# Shaping a nanobody against a fungal RlpA-like protein

The target is an RlpA-like protein with a double-psi beta-barrel domain, from the fungal family Ceratobasidiaceae. The site is built largely from loops, with neighboring strands contributing hydrophobic side chains.

Target sequence: MKGFFAVATAAVAVLSSVGSSSARSSHEKRVKHTGQMTWYHPPQENDGCGYKVPDGAPAVHVSSKYWRNGENCGQWVNLKANGKQSYGIVTGECKTCPSDGIDTAPLLFNDFGPQDDGLYQCEWNFMKKGWAPADIPECD

Starting nanobody: QVQLQESGGGLVQAGGSLRLSCAASGNISDFIFIGWYRQAPGKEREFVAGIFLGFALYADSVKGRFTISRDNAKNTVYLQMNSLKPEDTAVYYCAAQEYGDSEDYWGQGTQVTVSS

Here is the predicted structure of the unmutated complex.
């Protein structure tokens, strides 16, 4: 867990370069994590990022290690498990997850297998801030 | 505060189509969410389709039949409803949430009735 203090040291470098949050963002995007993928029941109220998440959204909750008071809200993650790949969007915190664990909305979990399996080993990483998997159709 | 105005509801035969419109008083590209919920008599309000953080989402019951789109110049979101079924009969509500605002905004609702 010494990485927490190394991240704090990188935050000092951010201060010296004023608004240089890209160094921290770039570091996080390149790191591959391996941990348990589980699933959760989405709340009917606002989620951890401060907004309601519609049914069917490919939402994920990150562990407390990565939550950082919502720094990753709205950021996409790449998920690989059970020979399959999909994308999730961070909307909240999983306080019960192991450090490299990731918790998915049920319909996102279904991309990888039945919910009754309970969990899969997952490799995952943050996508670049601002990246998204699809655009909304424009009306003529 | 955001105002939402629905239009396009009505009576249609099964297999038919309708297009709902939701005009917003704010800039829809700044919304966390703008989309559609519906409520049939005796049932809870349920999600239908929406644009969430720039991503189109659909309830399973409408995938392949309904299409959400937007016109940013008019600040309007459309729900094209094809292959309508009697089960789609409901009051359809436009709903939105802005960044930095904890409250949801709702339209008045528009009735969609699909006759068999």
């Amino acid at each position: 867990m010494k990485g927490f203090f190394a991240v704090a040291t990188a935050a000092v470098a951010v201060l010296s370069s004023v608004g240089s949050s890209s160094a921290r963002s770039s570091h996080e995007k390149r790191v591959k994590h391996t941990g348990q993928m589980t699933w959760y029941h989405p709340p009917q109220e606002n989620d951890g990022c401060g907004y309601k998440v519609p049914d069917g959204a490919p939402a994920v909750h990150v562990s407390s290690k990565y939550w950082r008071n919502g720094e990753n809200c709205g950021q996409w993650v790449n998920l690989k498990a059970n020979g399959k790949q999909s994308y999730g969007i961070v909307t909240g915190e999983c306080k019960t997850c192991p450090s490299d664990g990731i918790d998915t909305a049920p319909l996102l979990f279904n991309d990888f297998g039945p919910q009754d399996d309970g969990l899969y080993q997952c490799e995952w990483n943050f996508m670049k801030k601002g990246w998204a998997p699809a655009d909304i159709p424009e009306c003529d | 505060q955001v105002q939402l105005q629905e239009s396009g509801g009505g009576l249609v035969q099964a297999g038919g189509s309708l297009r709902l419109s939701c005009a917003a008083s704010g800039n829809i590209s700044d919304f966390i969410f703008i989309g559609w919920y519906r409520q049939a008599p005796g049932k809870e309000r349920e999600f239908v389709a929406g644009i969430f953080l720039g991503f189109a989402l659909y309830a399973d019951s409408v995938k392949g039949r309904f299409t959400i789109s937007r016109d940013n110049a008019k600040n309007t979101v459309y729900l094209q409803m094809n292959s309508l079924k009697p089960e789609d009969t409901a009051v359809y509500y436009c709903a939105a949430q802005e960044y930095g605002d904890s409250e949801d905004y709702w339209g008045q609702g528009t009735q969609v009735t699909v006759s068999s």

Residues are numbered sequentially along each chain, without an antibody numbering scheme. Nothing here is measured: the structures are predicted, and each effect comes from comparing computed ratings of the interface.

At the start, all three of the nanobody's CDR loops meet the target's loop from Tyr51 to Pro58, and CDR2 also reaches the target's Trp76, Ile89 and Pro133. Each variant is compared with the baseline, the best design so far.

## CDR2 positions 53 and 57

The first variant puts phenylalanine in place of the binder's Leu53, and the score is essentially unchanged. The ring keeps leucine's contacts with the target's Tyr51 and Ile89 and adds Gly74. However, the pose shifts, and CDR3 loses a hydrogen bond and a salt bridge to the target's Lys52, which may cancel any gain. The baseline keeps leucine.

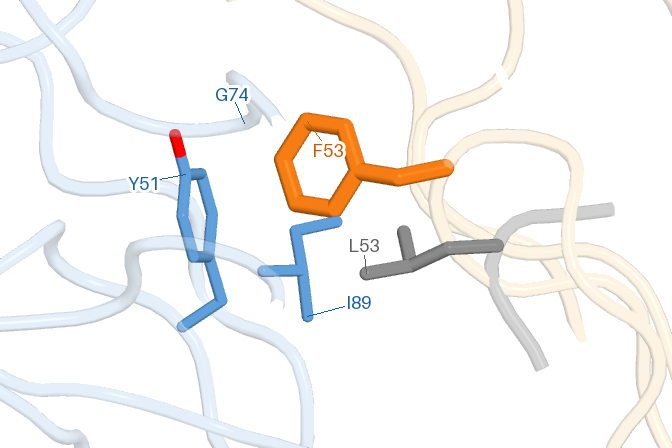
Phenylalanine in place of Leu53 near the target's Tyr51, Gly74 and Ile89, with the old side chain gray, the new one orange and target residues blue. The close-ups each come from a single predicted structure, whose polar contacts are dashed; a bond that most other predictions lack is treated as absent in the text.

With arginine in place of the binder's Leu57, the nanobody is expected to be a stronger binder. Leucine touched only the target's Ala57. Arginine lies against Pro58 and reaches a target helix, hydrogen bonding to the backbone of Leu107 and forming a salt bridge with Asp111. Its length and positive charge appear well suited to that acidic spot. The pose moves too: the binder's Tyr37 and Phe47 pick up the target's Asp55 and Leu107, respectively, while its Phe52 gives up some packing. This becomes the baseline.

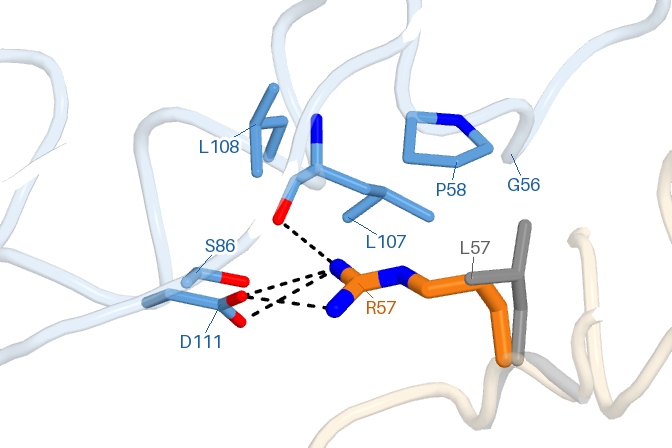
Arginine in place of Leu57 near the target's Pro58, Leu107 and Asp111, with the old binder laid onto the new pose.

Phenylalanine in place of Leu53, now alongside Arg57, is expected to help. In the shifted pose, leucine reaches only the target's Ile89, while the larger ring spans both Ile89 and Tyr51 at no cost elsewhere. A swap's value can evidently depend on the pose it enters. Phe53 is carried forward.

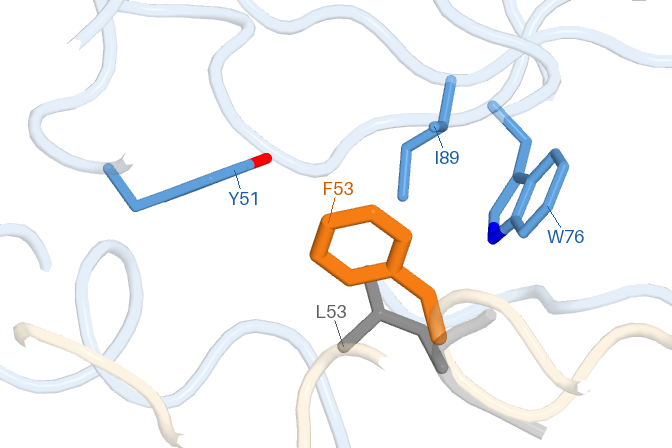
Phenylalanine in place of Leu53 beside the target's Tyr51, Trp76 and Ile89.

## CDR1 and the Trp76–Pro133 patch

Serine in place of Asp30, in the binder's CDR1, makes no real difference to the score. Neither side chain has a lasting contact with the target. Elsewhere, the binder's Tyr99 gains packing on the target's Tyr51, and its Arg70 loses a backbone hydrogen bond to Cys139. The swap is not kept.

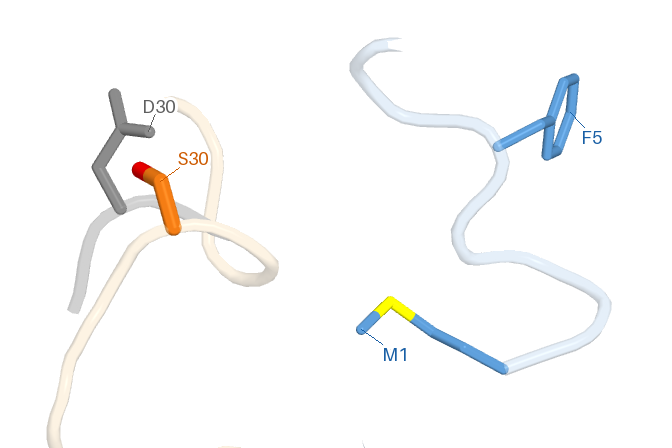
Serine in place of Asp30, with the target's Met1 and Phe5.

Threonine in place of Phe55, in CDR2, also scores about level with the baseline. Phenylalanine rests on the target's Trp76, Tyr87 and Pro133, and the much smaller threonine retains all but Tyr87. The binder's Arg70 again loses its backbone bond. A large ring seems dispensable here, but the baseline stays as it is.

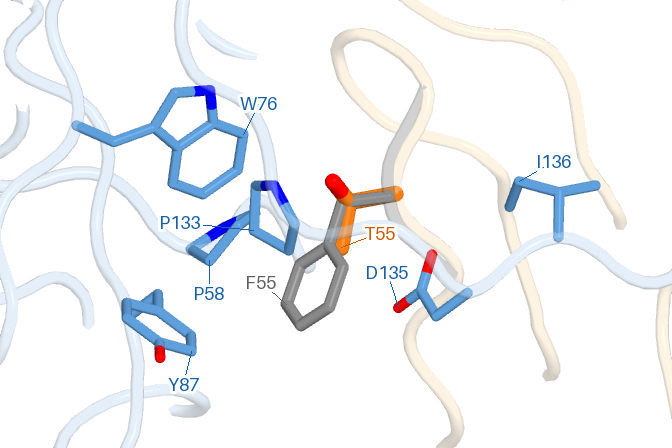
Threonine in place of Phe55 near the target's Trp76, Tyr87 and Pro133.

The next variant pairs tyrosine in place of the binder's Ile32 with histidine in place of Phe55, and it is superior by the score. Tyr32 packs on the target's Tyr51, as isoleucine did, and adds a hydrogen bond to the backbone of Lys52, although the binder's Gln97 loses its own bond there. His55 keeps Trp76 and Pro133 and trades Tyr87 for a hydrogen bond to the target's Asp135. Both swaps add a polar group while retaining packing, so either could be responsible. Both enter the baseline.

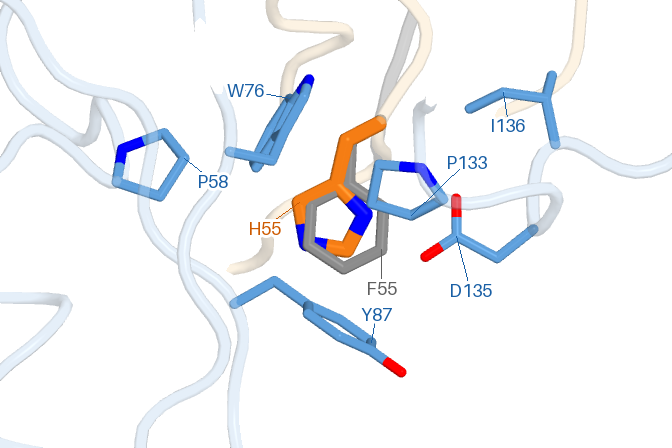
Histidine in place of Phe55 near the target's Trp76, Pro133 and Asp135.

Three binder swaps then come together: serine in place of Asp30, arginine in place of Tyr32 and serine in place of Asp101. The combination is expected to be a stronger binder. Ser30 still has no lasting contact, and Ser101, in CDR3, only grazes the target's Tyr51. Arg32 packs on Tyr51 without tyrosine's hydrogen bond, but the binder's Gln97 recovers its bond to the Lys52 backbone, and Ser102 gains one to the backbone of the target's Gly50.

Removing two negative charges and adding a positive one may suit a site with several aspartates, though no single swap can be credited. All three are carried forward.

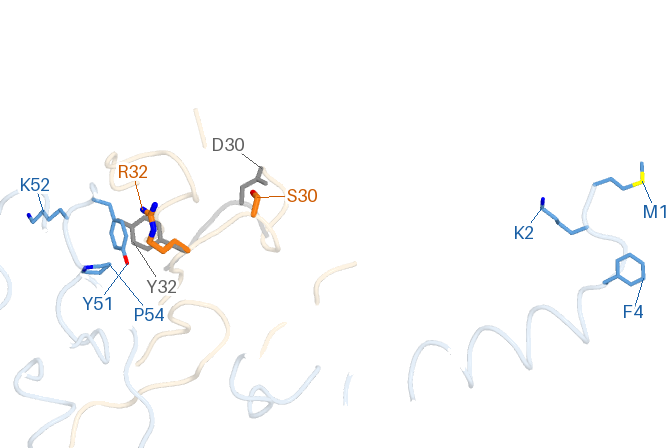
Arginine in place of Tyr32 and serine in place of Asp30, with target residues including Tyr51, Lys52 and Pro54.

## Along CDR2, positions 52 to 58

Phenylalanine in place of the binder's Ala56 leaves the score about where it was. Alanine only brushes the target's Asp135 and Ile136, whereas the ring packs on Ile136. Meanwhile, the binder's Ser102 loses hydrogen bonds to the target's Asn46 and Gly50, perhaps offsetting the new packing. Alanine stays.

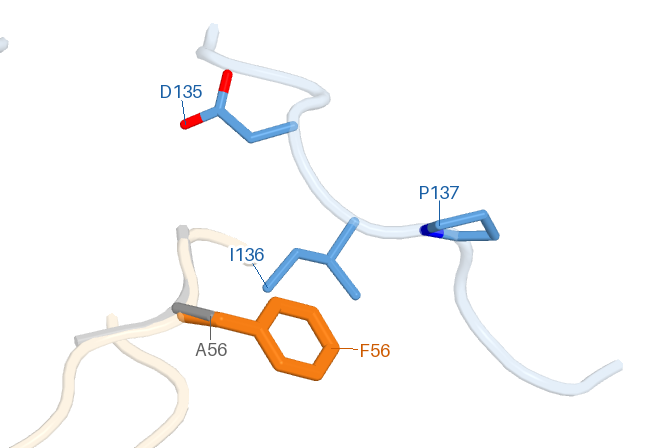
Phenylalanine in place of Ala56 beside the target's Asp135, Ile136 and Pro137.

Arginine in place of the binder's His55 is expected to hurt. Both pack on the target's Trp76 and Pro133, with histidine's bond to Asp135 no longer evident in this baseline, and arginine forms no salt bridge there. A long, charged side chain may fit this mostly hydrophobic patch poorly. Ser102 loses both hydrogen bonds, but it also did so in the previous, neutral variant, so that is an incomplete explanation. Histidine is retained.

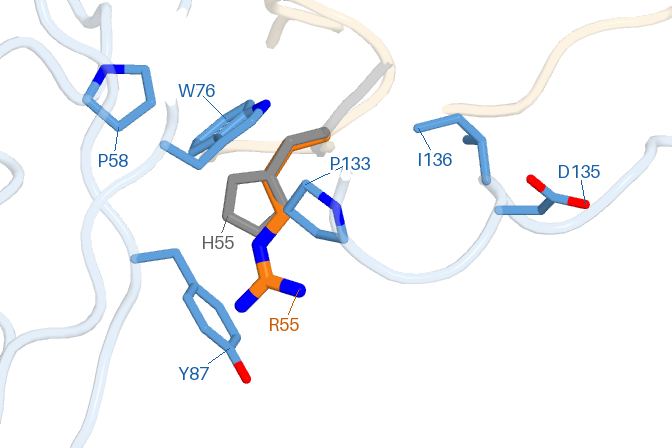
Arginine in place of His55 near the target's Trp76, Pro133 and Asp135.

With valine in place of the binder's Phe52, the variant is expected to be a much weaker binder. The ring lies along the target's Pro54, Gly56, Ala57 and Pro58. Valine misses Gly56, and the binder's Ser102 loses its bond to Gly50. These modest changes probably understate the loss, since a short, branched side chain covers far less of the loop than a flat ring. Phe52 stays.

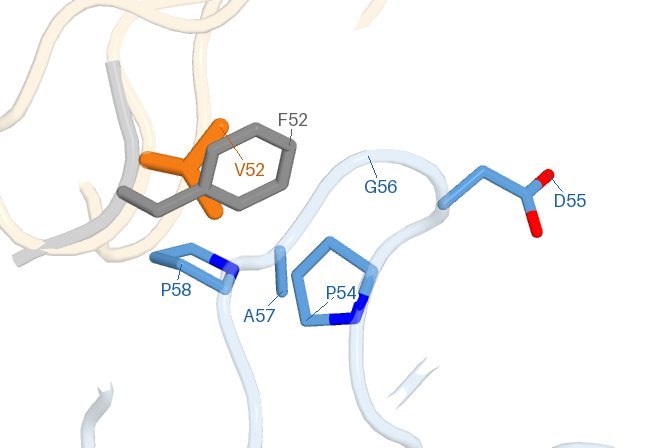
Valine in place of Phe52 against the target's loop from Pro54 to Pro58.

Valine in place of the binder's Tyr58 has little effect on the score. Tyrosine only skims the target's Leu107, and valine makes no steady contact, so little appears to be at stake. The binder's Phe52 gains a contact with the target's Tyr51, but the baseline is unchanged.

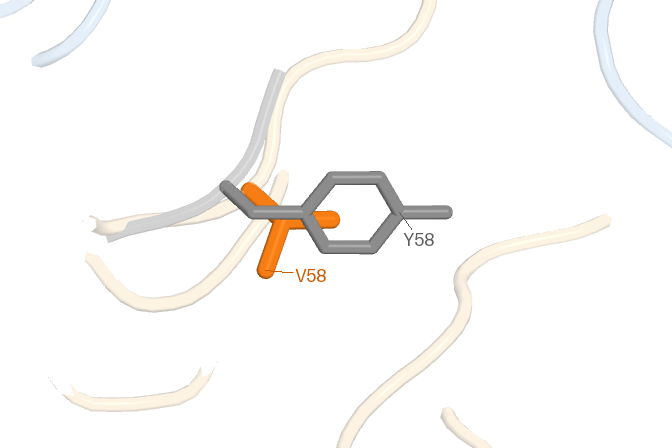
Valine in place of Tyr58, with no target residue close enough to be drawn.

Phenylalanine in place of the binder's Arg57 is inferior by the score and is not kept. The ring settles on the target's Gly56, Ala57 and Pro58, but it can replace neither the hydrogen bond to Leu107 nor the salt bridge with Asp111. Extra packing by the binder's Phe52 and Phe53 does not compensate. Together with the earlier leucine, this suggests that polar links to the helix are worth more here than hydrophobic contact.

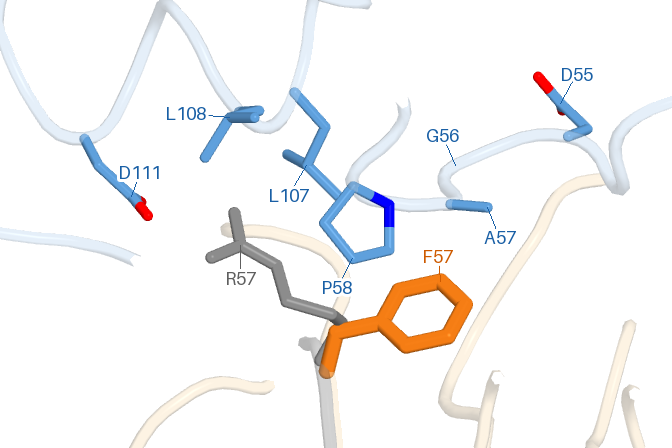
Phenylalanine in place of Arg57 near the target's Gly56, Pro58, Leu107 and Asp111.

## Both flanks of the interface

Another variant combines leucine in place of the binder's Arg32, isoleucine in place of His55 and phenylalanine in place of Arg57. It is far inferior by the score. Leu32 still meets the target's Tyr51, and Ile55 still meets Trp76 and Pro133, but Phe57 again forfeits the helix links, and Ser102 loses both hydrogen bonds. The drop exceeds that for Phe57 alone, suggesting a further cost from one or both of the other swaps. None is kept.

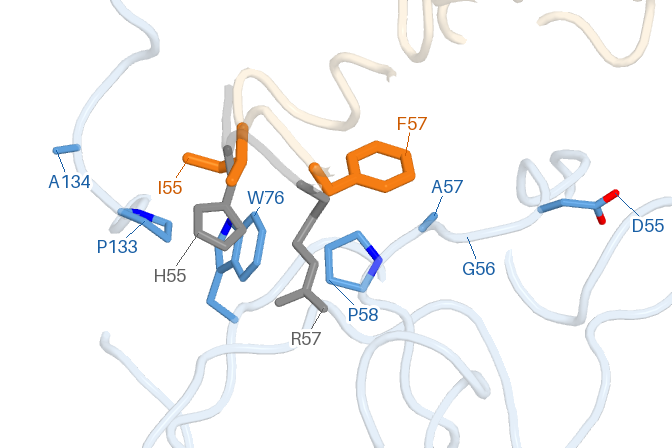
Phenylalanine in place of Arg57 and isoleucine in place of His55, near the target's Pro58, Trp76 and Pro133.

Valine in place of the binder's Gly54, together with tyrosine in place of Ala56, is expected to hurt badly. Valine only grazes the target's Ala132, Pro133 and Asp135, while tyrosine packs on Pro137. The binder's Asp60 loses a hydrogen bond to the target's Asn110, and Ser102 loses both of its own. Since a ring at 56 was tolerated earlier, CDR2 may need glycine's small size or backbone freedom, but the paired swaps leave that unproven. Both are dropped.

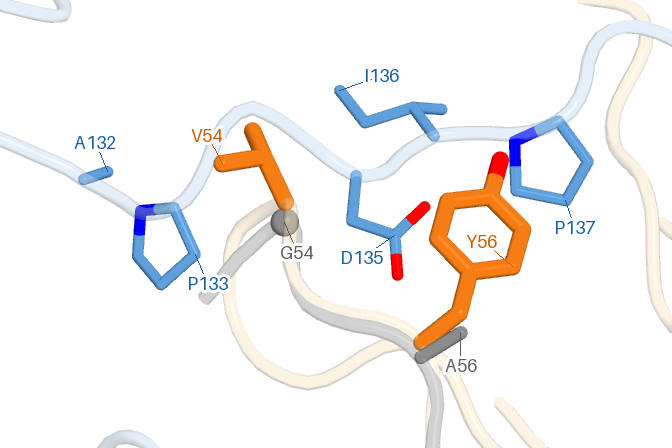
Valine in place of Gly54 and tyrosine in place of Ala56, beside the target's loop from Ala132 to Pro137.

With isoleucine in place of the binder's Arg32, glutamate in place of Gln97 and aspartate in place of Glu103, the nanobody is expected to be a weaker binder. Ile32 keeps the target's Tyr51, Glu97 keeps the bond to the Lys52 backbone, and position 103 has no steady contact either way. Ser102 loses both hydrogen bonds, yet the contacts explain little overall. The more negative net charge may contribute. The baseline holds.

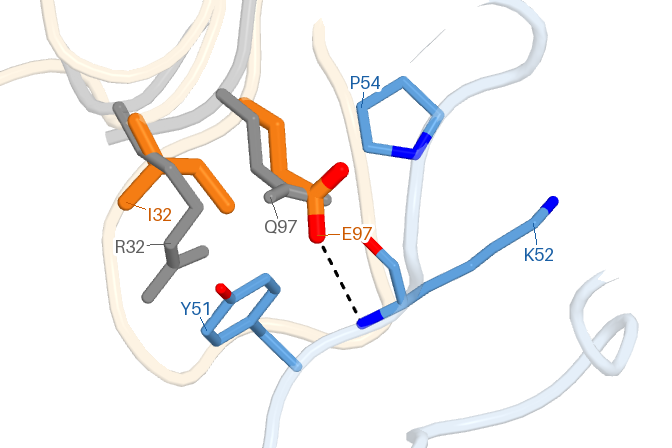
Glutamate in place of Gln97 and isoleucine in place of Arg32, near the target's Tyr51, Lys52 and Pro54.

## What this target wants

The best design carries Ser30, Arg32, Phe53, His55, Arg57 and Ser101. It is far superior to the starting nanobody by the score, and its interface is predicted with confidence.

Final nanobody: QVQLQESGGGLVQAGGSLRLSCAASGNISSFRFIGWYRQAPGKEREFVAGIFFGHARYADSVKGRFTISRDNAKNTVYLQMNSLKPEDTAVYYCAAQEYGSSEDYWGQGTQVTVSS

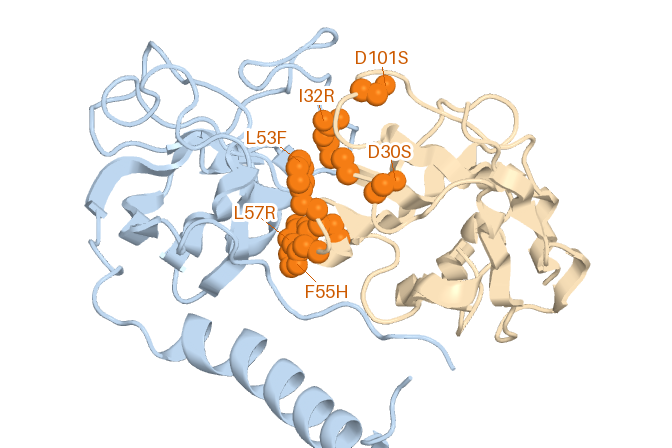
The final complex, with the target pale blue, the binder pale orange and side chains that differ from the start as orange spheres.

The predictions favor a CDR2 with an aromatic ring at 52 lying along the target's Pro54–Pro58 stretch, and another at 53 against Tyr51, Trp76 and Ile89. At 57 they favor arginine, which links to the target's Leu107 backbone and Asp111. Binder position 55 accommodates phenylalanine, threonine or histidine against Trp76 and Pro133.

Around this core, the favored design packs Arg32 on the target's Tyr51 and uses Gln97 and Ser102 to hydrogen bond to the backbone of the same loop. Its framework joins in, with Tyr37 and Phe47 on the target's Asp55, and Asp60 and Lys63 reaching Asn110 and Asp111 on the helix. Binder positions 30 and 58 appear to matter little.

The predictions argue against shrinking Phe52, making position 57 hydrophobic or putting arginine at 55. Less certainly, because the evidence comes from combined swaps, they also disfavor adding bulk at 54 and 56 together and making the binder more negative.